# A minibinder against a Bradyrhizobium helix-turn-helix regulator

The target is a helix-turn-helix transcriptional regulator from Bradyrhizobium.

Target sequence: MQRKSWASEECPMARSVDVIGDWGSLMILRQAFGGTTRFDDFQKELEISRNLLTARLKKLVVCGILERRPIAEEARRHEYVLTEMGEDLFATIIALRQWGDRWLFRPDPPPIRMLDGIDGSELEPIKVRSSRGREIKLADFRLRRRATGKQKARADNL

Starting binder sequence: MLEAKVVRSFEEFEEFLRSGNPDVVVEFELEGFIITGDPETKDVIIRNAETGEHVASLYYSKGQFRVLKRLFEEALEKGNTAVVVPKQ

Here is the predicted structure of the unmutated complex.
């Protein structure tokens, strides 16, 4: 079924969902943050069809999240490596995993731990902070449209 | 009616995107996708080349310029060029 796109809107969430908002893309990102780079390793770990994996990897490359490159100069085999843009999704993926750990493994404990690789400590829950350092709760969160750029004489000027 | 303008270098592609021209877009094909850059809005729209289905919208900026350059250069290596077409 074709998913309706939200891309014509000025919504950062909609544009993000177009890029990473499907099961295949999210699972590839999870594996990439775990160090997976080879097609066959992605396929084995995700247990998905070759065709679906190919399509999702191509999309992530075209969107700038991954880079496809030979494993060595002149090699036939390729790897898929996170770009700077792709690496910026790290906190997003960790927050999603932390939410899943909290809510989706009851009564069993979460099967996978996320640790600091230097000292072995657990990761603290991700918090949202304002530019002034204050932790922001849901009740304090507000969305506000910028009154510039693509906005012409709209409701704010009626 | 008019012959499509062909863009054969990234320098030309970049100059076009910076023009701000509201009447056209520049697009090229890569790996079964069509990548369309809008000089006016700085949007980069990715569509499936076979079906025309929308895949993603990115925002072109100097900070993300590296990605677009890499994609364009890869397309040129595969023998594709970019064309300037009227904006729908």
């Amino acid at each position: 079924m074709q998913r309706k796109s939200w891309a014509s809107e000025e919504c950062p969430m909609a544009r993000s969902v177009d890029v990473i908002g499907d099961w295949g893309s999210l699972m590839i990102l999870r594996q990439a943050f775990g160090g997976t780079t080879r097609f066959d390793d992605f396929q084995k770990e995700l247990e998905i069809s070759r065709n679906l994996l190919t399509a999702r990897l191509k999309k992530l490359v075209v969107c700038g999240i991954l880079e496809r490159r030979p494993i060595a100069e002149e090699a036939r085999r390729h790897e898929y490596v996170l770009t700077e843009m792709g690496e910026d999704l790290f906190a997003t993926i960790i927050a999603l995993r932390q939410w899943g750990d909290r809510w989706l493994f009851r009564p069993d404990p979460p099967p996978i731990r996320m640790l600091d690789g230097i000292d072995g400590s657990e990761l603290e829950p991700i918090k949202v902070r304002s530019s002034r350092g204050r932790e922001i709760k849901l009740a304090d969160f507000r969305l506000r449209r910028r009154a510039t750029g693509k906005q012409k004489a709209r409701a704010d000027n009626l | 009616m008019l012959e499509a303008k062909v863009v054969r270098s990234f320098e030309e592609f970049e100059e076009f995107l910076r023009s701000g021209n509201p009447d056209v877009v520049v697009e090229f094909e890569l790996e079964g996708f069509i990548i369309t850059g809008d000089p006016e809005t700085k949007d980069v729209i990715i569509r499936n080349a076979e079906t025309g289905e929308h895949v993603a919208s990115l925002y072109y900026s100097k900070g993300q310029f590296r990605v677009l350059k890499r994609l364009f250069e890869e397309a040129l290596e595969k023998g594709n060029t970019a064309v300037v077409v009227p904006k729908q």

None of these binders was made or assayed, and all structures and effects on binding are predictions.

## Around the target's K58 and V62

Trial 1 introduced E31Y/I46T into the starting binder, the first template for mutation, and left predicted binding about the same. In a binder loop, E31 had only grazed the target's K58, whereas tyrosine lay against K58, V61 and V62. On the third strand, I46 had covered the target's V62 and C63, but the smaller threonine kept only V62. Gain and loss may have cancelled, and neither mutation was kept.

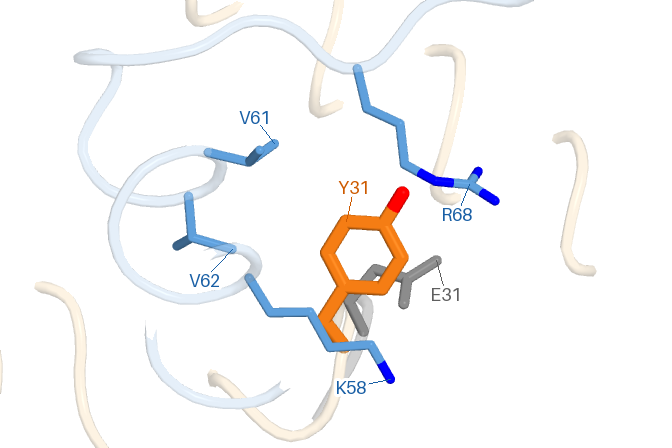
E31Y beside the target's K58, V61, V62 and R68, with the old side chain in gray, the new one in orange and target residues in blue. Here and below, any dashes link polar atoms that lie close in one sampled model; only those that persist from model to model count as bonds in the text.

Trial 2 tested E31Q alone, and the variant was about as likely to bind, by the model. Glutamine, like glutamate, just brushed the target's K58, so the charge seemed to count for little in this pose. The template stayed unchanged.

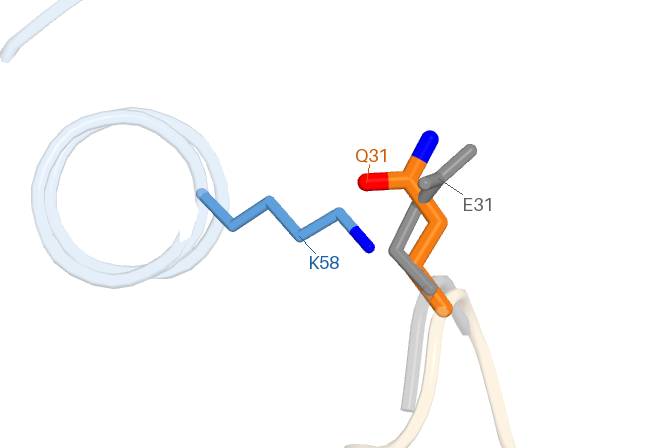
E31Q with the target's K58.

## The binder's fourth strand and its neighbors

With H54L/L58F/L71R, trial 3 was expected to be a weaker binder. The binder's H54 had hydrogen-bonded to the target's D18, while L58 and L71 had rested against the target's C63 and V62, respectively. The variant could not be placed reliably. Leucine cannot form that hydrogen bond, phenylalanine needs more room, and arginine suits a nonpolar patch poorly, so any of the three could have contributed.

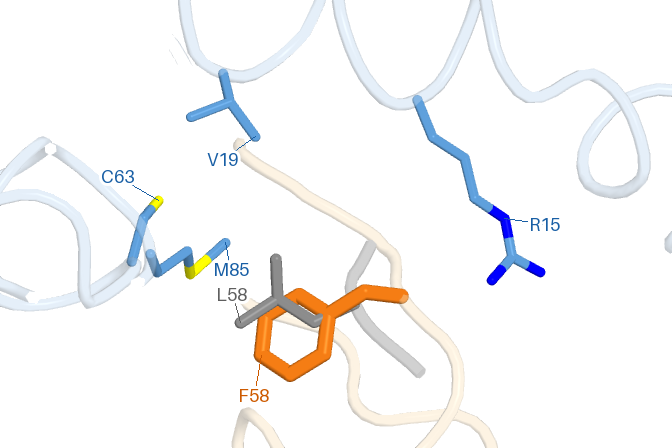
L58F among the target's R15, V19, C63 and M85.

A56P, in trial 4, made the binder far less likely to bind, by the model, and left its placement uncertain. A56 lay in the fourth strand, lightly touching the target's D18, V19 and C63. Proline lacks a backbone amide hydrogen and restricts the chain, so distortion of the strand is a likelier explanation than the loss of those faint contacts.

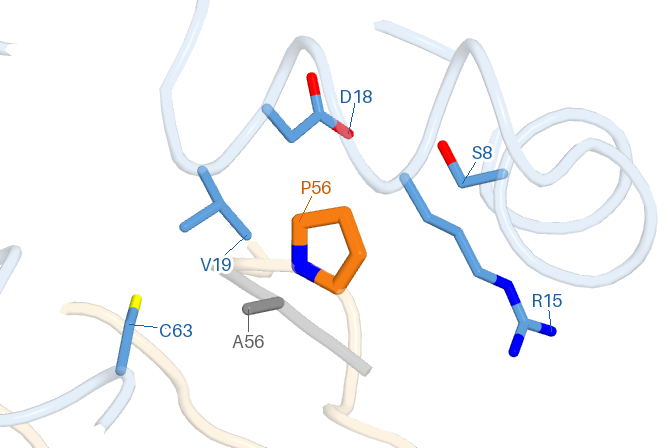
A56P with the target's R15, D18, V19 and C63.

Trial 5 combined A56T/L58E and gave what was expected to be a much weaker binder, with no dependable pose. Threonine added a branch where alanine had already reached the target. Glutamate replaced the leucine that covered the target's C63, and burying a charge there would probably be costly.

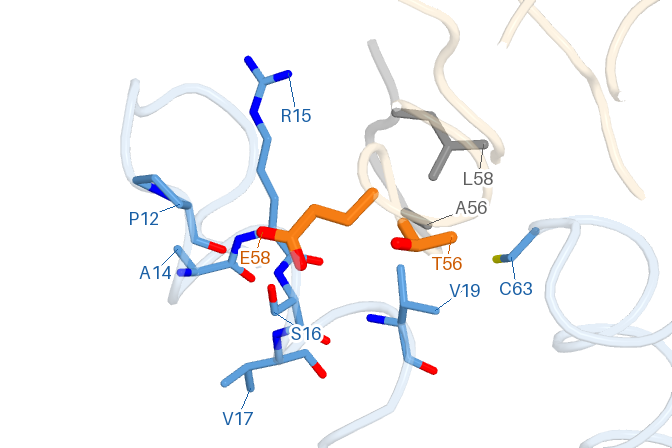
A56T/L58E laid onto the template's pose, near the target's R15, V19 and C63.

Trial 6 made L30K/S57Y, and predicted binding fell steeply. On the binder's first strand, L30 had skimmed the target's V62, while S57 on the fourth had met the target's R15. No convincing complex emerged. Lysine may have been too polar beside V62, or tyrosine too long beside R15, but the two were not tested separately.

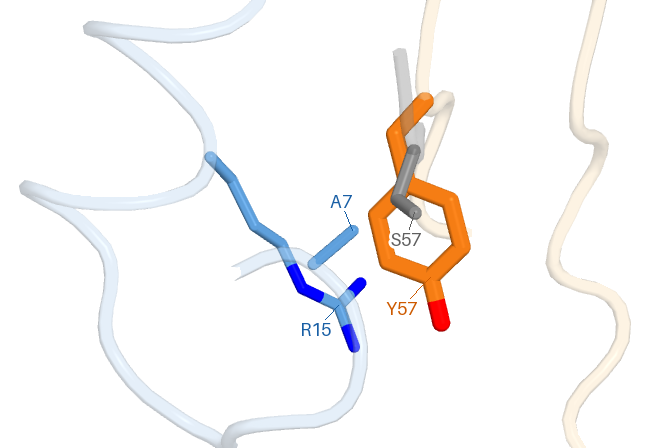
S57Y laid onto the template's pose, beside the target's A7 and R15.

In trial 7, E53R/Y59E was far less likely to bind, by the model, and its position was unresolved. The binder's loop residue E53 had made no lasting contact with the target, and its Y59 had only grazed the target's R15. These sparse contacts do not explain the loss, especially as glutamate might seem a natural partner for arginine.

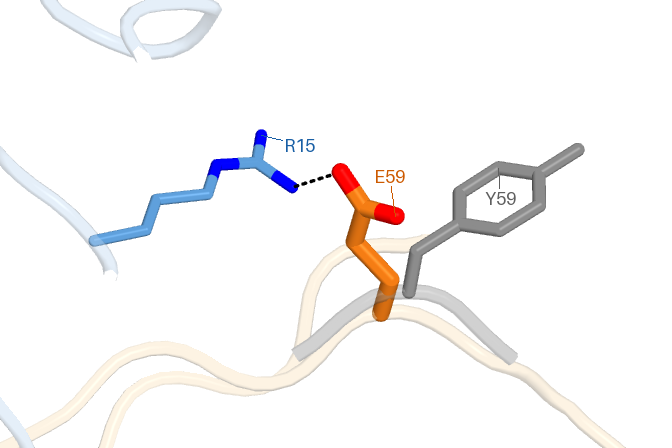
Y59E with the target's R15.

## Along the target's helix from K58 to G64

F33E/H54Y, in trial 8, was expected to be a far weaker binder and had no settled pose. From the binder's second strand, F33 had spread across the target's K58, K59 and V62. Glutamate could attract the lysines, but cannot match an aromatic ring in covering their hydrocarbon stems and the valine. Tyrosine also replaced the histidine bonded to the target's D18, so the cause remained ambiguous.

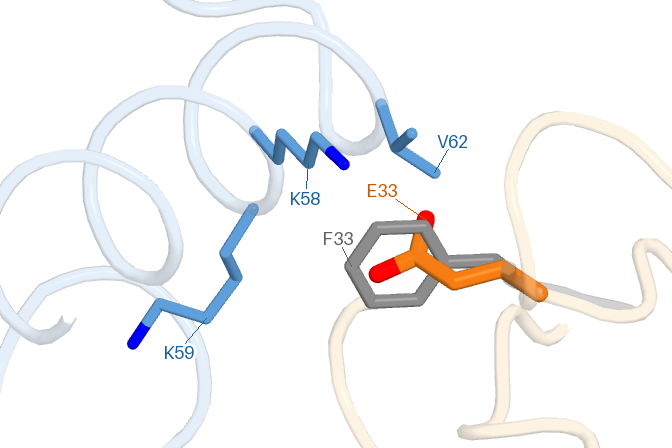
F33E laid onto the template's pose, facing the target's K58, K59 and V62.

Trial 9 changed only V55R, which sharply lowered the modelled likelihood of binding. Valine, in the fourth strand, had leaned against the target's K59, and with arginine the binder could no longer be placed with confidence. A long, positive side chain was probably ill suited to a compact contact with lysine, particularly with the target's R56 nearby.

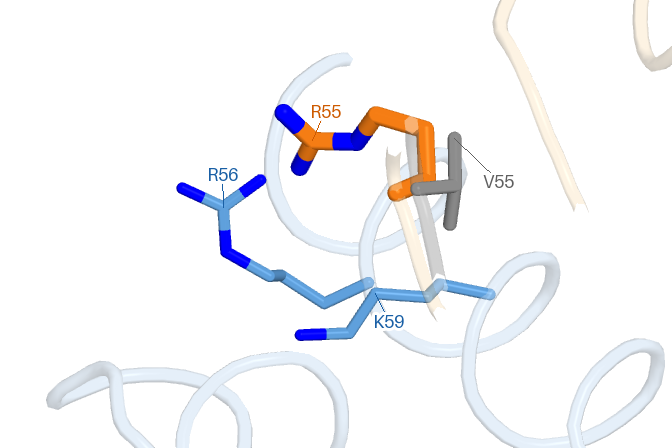
V55R near the target's R56 and K59.

The mutations of trial 10 were E53R/R70S, and a much weaker binder was expected. R70, in the binder's second helix, had lain against the target's E67, which a short serine would struggle to reach. The variant's pose was uncertain. E53R had now appeared in two large losses despite altering a position with no stable contact, although it was never tested alone. The starting binder remained the template.

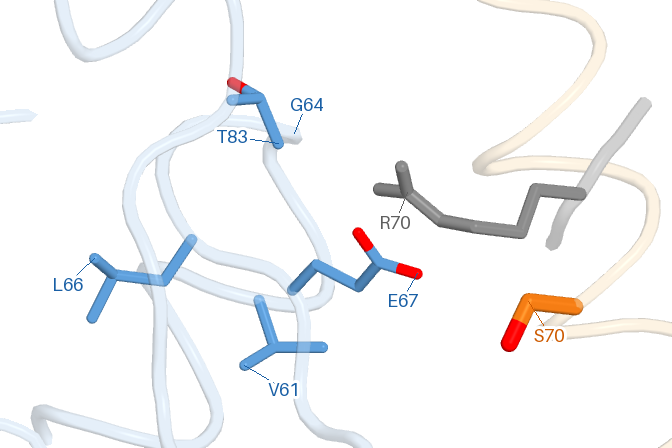
R70S near the target's V61, G64, E67 and T83.

## Between the target's R15 and R68

Trial 11 brought S57H/L71V, and the design was far more likely to bind, by the model. Histidine kept serine's contact with the target's R15, offering a flat ring to the arginine. In the second helix, L71 had rested against the target's V62, whereas the shorter valine only brushed the target's R68.

The whole binder also shifted. Its L30 settled against the target's V62, and its E31 against K58 and V62. The binder's D43 lost a salt bridge to the target's R15, its V67 left the target's G64, and its I35 loosened from V62. The gain plausibly came from this new seating, though neither mutation can be credited alone. Both were carried into the new template.

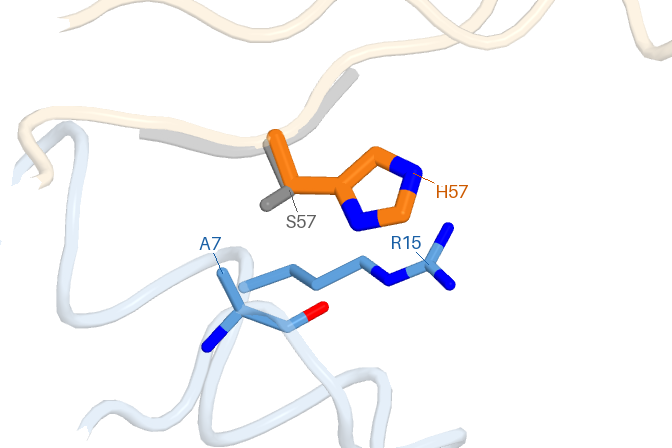
S57H with the target's A7 and R15.

Trial 12 applied F33W/I35V/L68I and was expected to be a far weaker binder, with no reliable placement. All three binder positions had faced the target's V62: F33 also covered K58 and K59, I35 touched it lightly, and L68 reached V61 as well. Every replacement was hydrophobic, which suggests that shape mattered here too. The larger ring, the shorter chain or the β-branch in the helix could each have spoiled the fit.

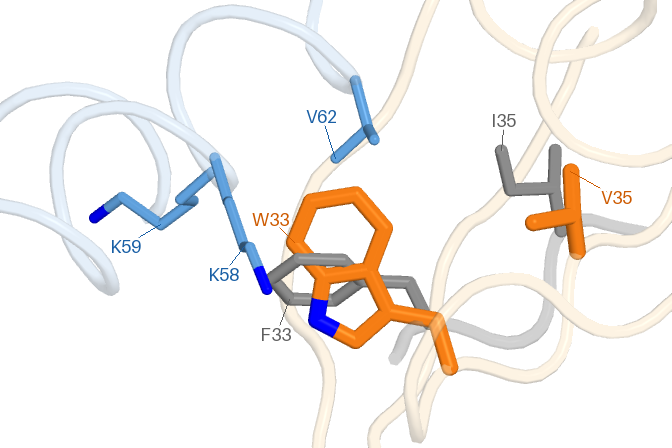
F33W/I35V laid onto the template's pose, beside the target's K58, K59 and V62.

## The binder's second helix and the nearby loop

R18E/V67A/L68Q, in trial 13, was expected to be a stronger binder and became the template. The binder's position 18, in its first helix, made no sustained contact before or after. Its V67 had met the target's E67 and T83, and alanine kept only E67. Its L68 had covered the target's V61 and V62, while glutamine stayed against V62 and hydrogen-bonded to that residue's backbone.

The binder's I35 also regained V62, and its V71 reached the target's V61. Carbonyl groups near the end of a helix often lack partners, so the glutamine's bond is an attractive explanation, but no variant isolated it.

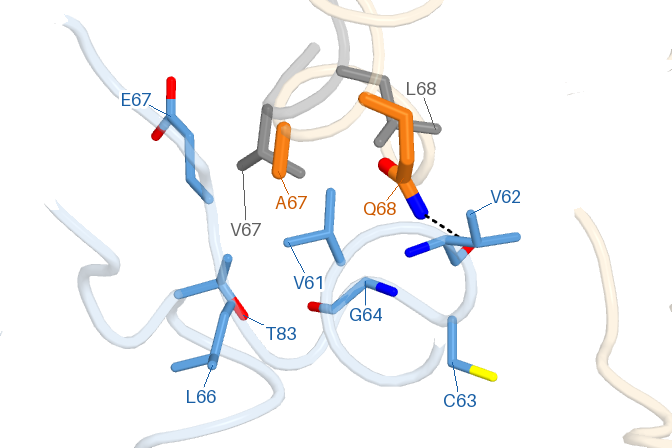
V67A/L68Q with the target's V61, V62, G64, E67 and T83.

Trial 14 introduced E31K/E74P, leaving the design far less likely to bind, by the model, and without a trustworthy pose. In this template, the binder's E31 and E74 both formed salt bridges with the target's R68, and E31 also lay against K58 and V62. Lysine reversed one charge, while proline removed the other and may have disrupted the helix. E31 had tolerated substitution earlier, but that was before it paired with R68.

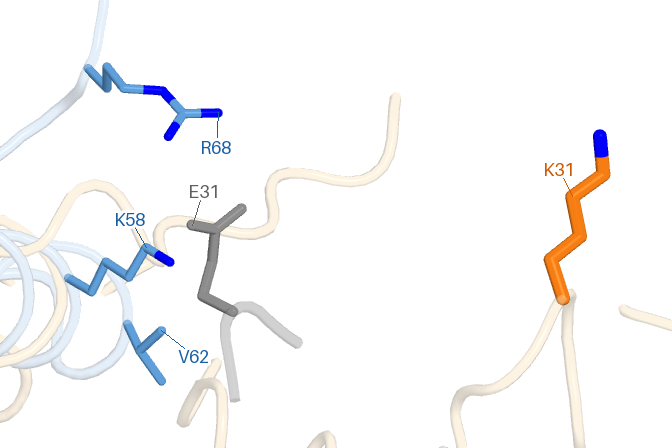
E31K laid onto the template's pose, near the target's K58, V62 and R68.

## The flanks of the target's C63 and R15

For A56R/A67R in trial 15, the prediction was a much weaker binder that could not be positioned with any certainty. The binder's A56 had sat just within reach of the target's D18, V19 and C63, and its A67 against the target's E67. Arginine might have paired with either acid, but probably lacked room. All three replacements of A56 had accompanied large losses, consistent with a need for a small residue.

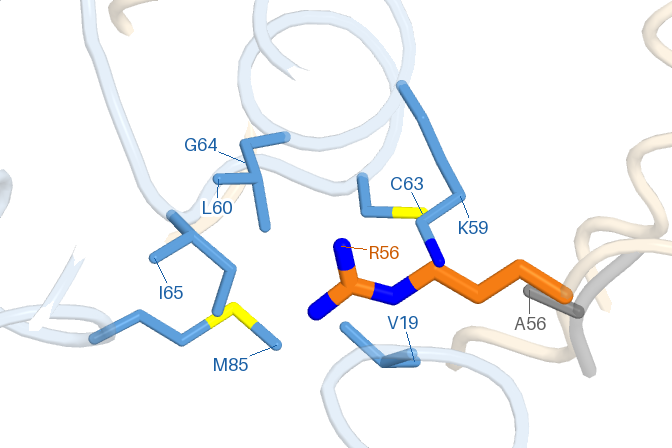
A56R laid onto the template's pose, among the target's V19, K59, L60 and C63.

Trial 16 made the single mutation Y59K, and the design was more likely to bind, by the model. Tyrosine, in the binder's fourth strand, had no persistent contact in this template. Lysine only grazed the target's R15, and the binder's A67 lost contact with the target's E67. These changes do not account for the gain, but the mutation was kept.

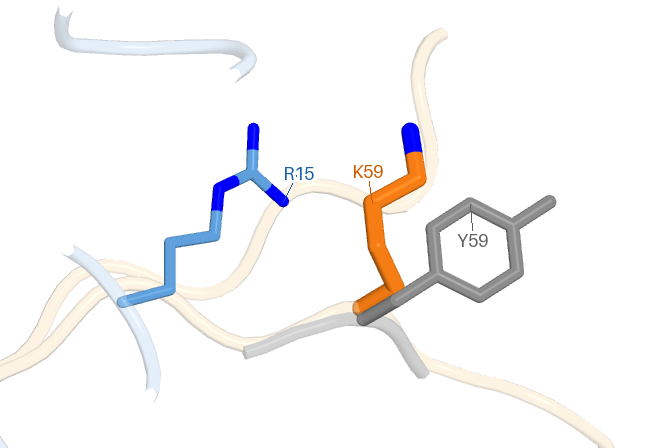
Y59K with the target's R15.

## The interface as a whole

The best design was that of trial 16, carrying R18E/S57H/Y59K/V67A/L68Q/L71V. It had a confidently modelled interface and was expected to be a far stronger binder than the starting design.

Final binder sequence: MLEAKVVRSFEEFEEFLESGNPDVVVEFELEGFIITGDPETKDVIIRNAETGEHVAHLKYSKGQFRAQKRVFEEALEKGNTAVVVPKQ

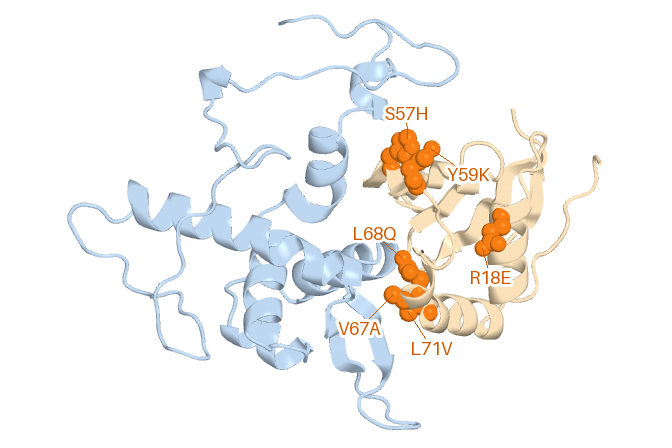
The final complex, with the target in pale blue, the binder in pale orange and side chains that differ from the start as orange spheres.

The predictions favor a closely fitted, mostly nonpolar surface around the target's V62 and C63, built from the binder's L30, F33, I35, I46 and L58. Compact residues complete it: V55 against the target's K59, V71 against V61 and R68, and alanine at binder position 56.

Around this patch, the favored design uses specific polar partners. The binder's H54 bonds to the target's D18, H57 lies against R15, and Q68 bonds to the backbone of V62. Its acidic E31 and E74 pair with the target's R68, and its R70 rests against the target's P70. Lysine was preferred to tyrosine at binder position 59, for reasons the contacts leave open.

The clearest things to avoid, by the model, are arginine at binder position 55 and proline at 56, each unfavorable on its own. Combined mutations also caution against placing charges in the nonpolar patch, enlarging F33 or A56, and giving up the acids that face the target's R68.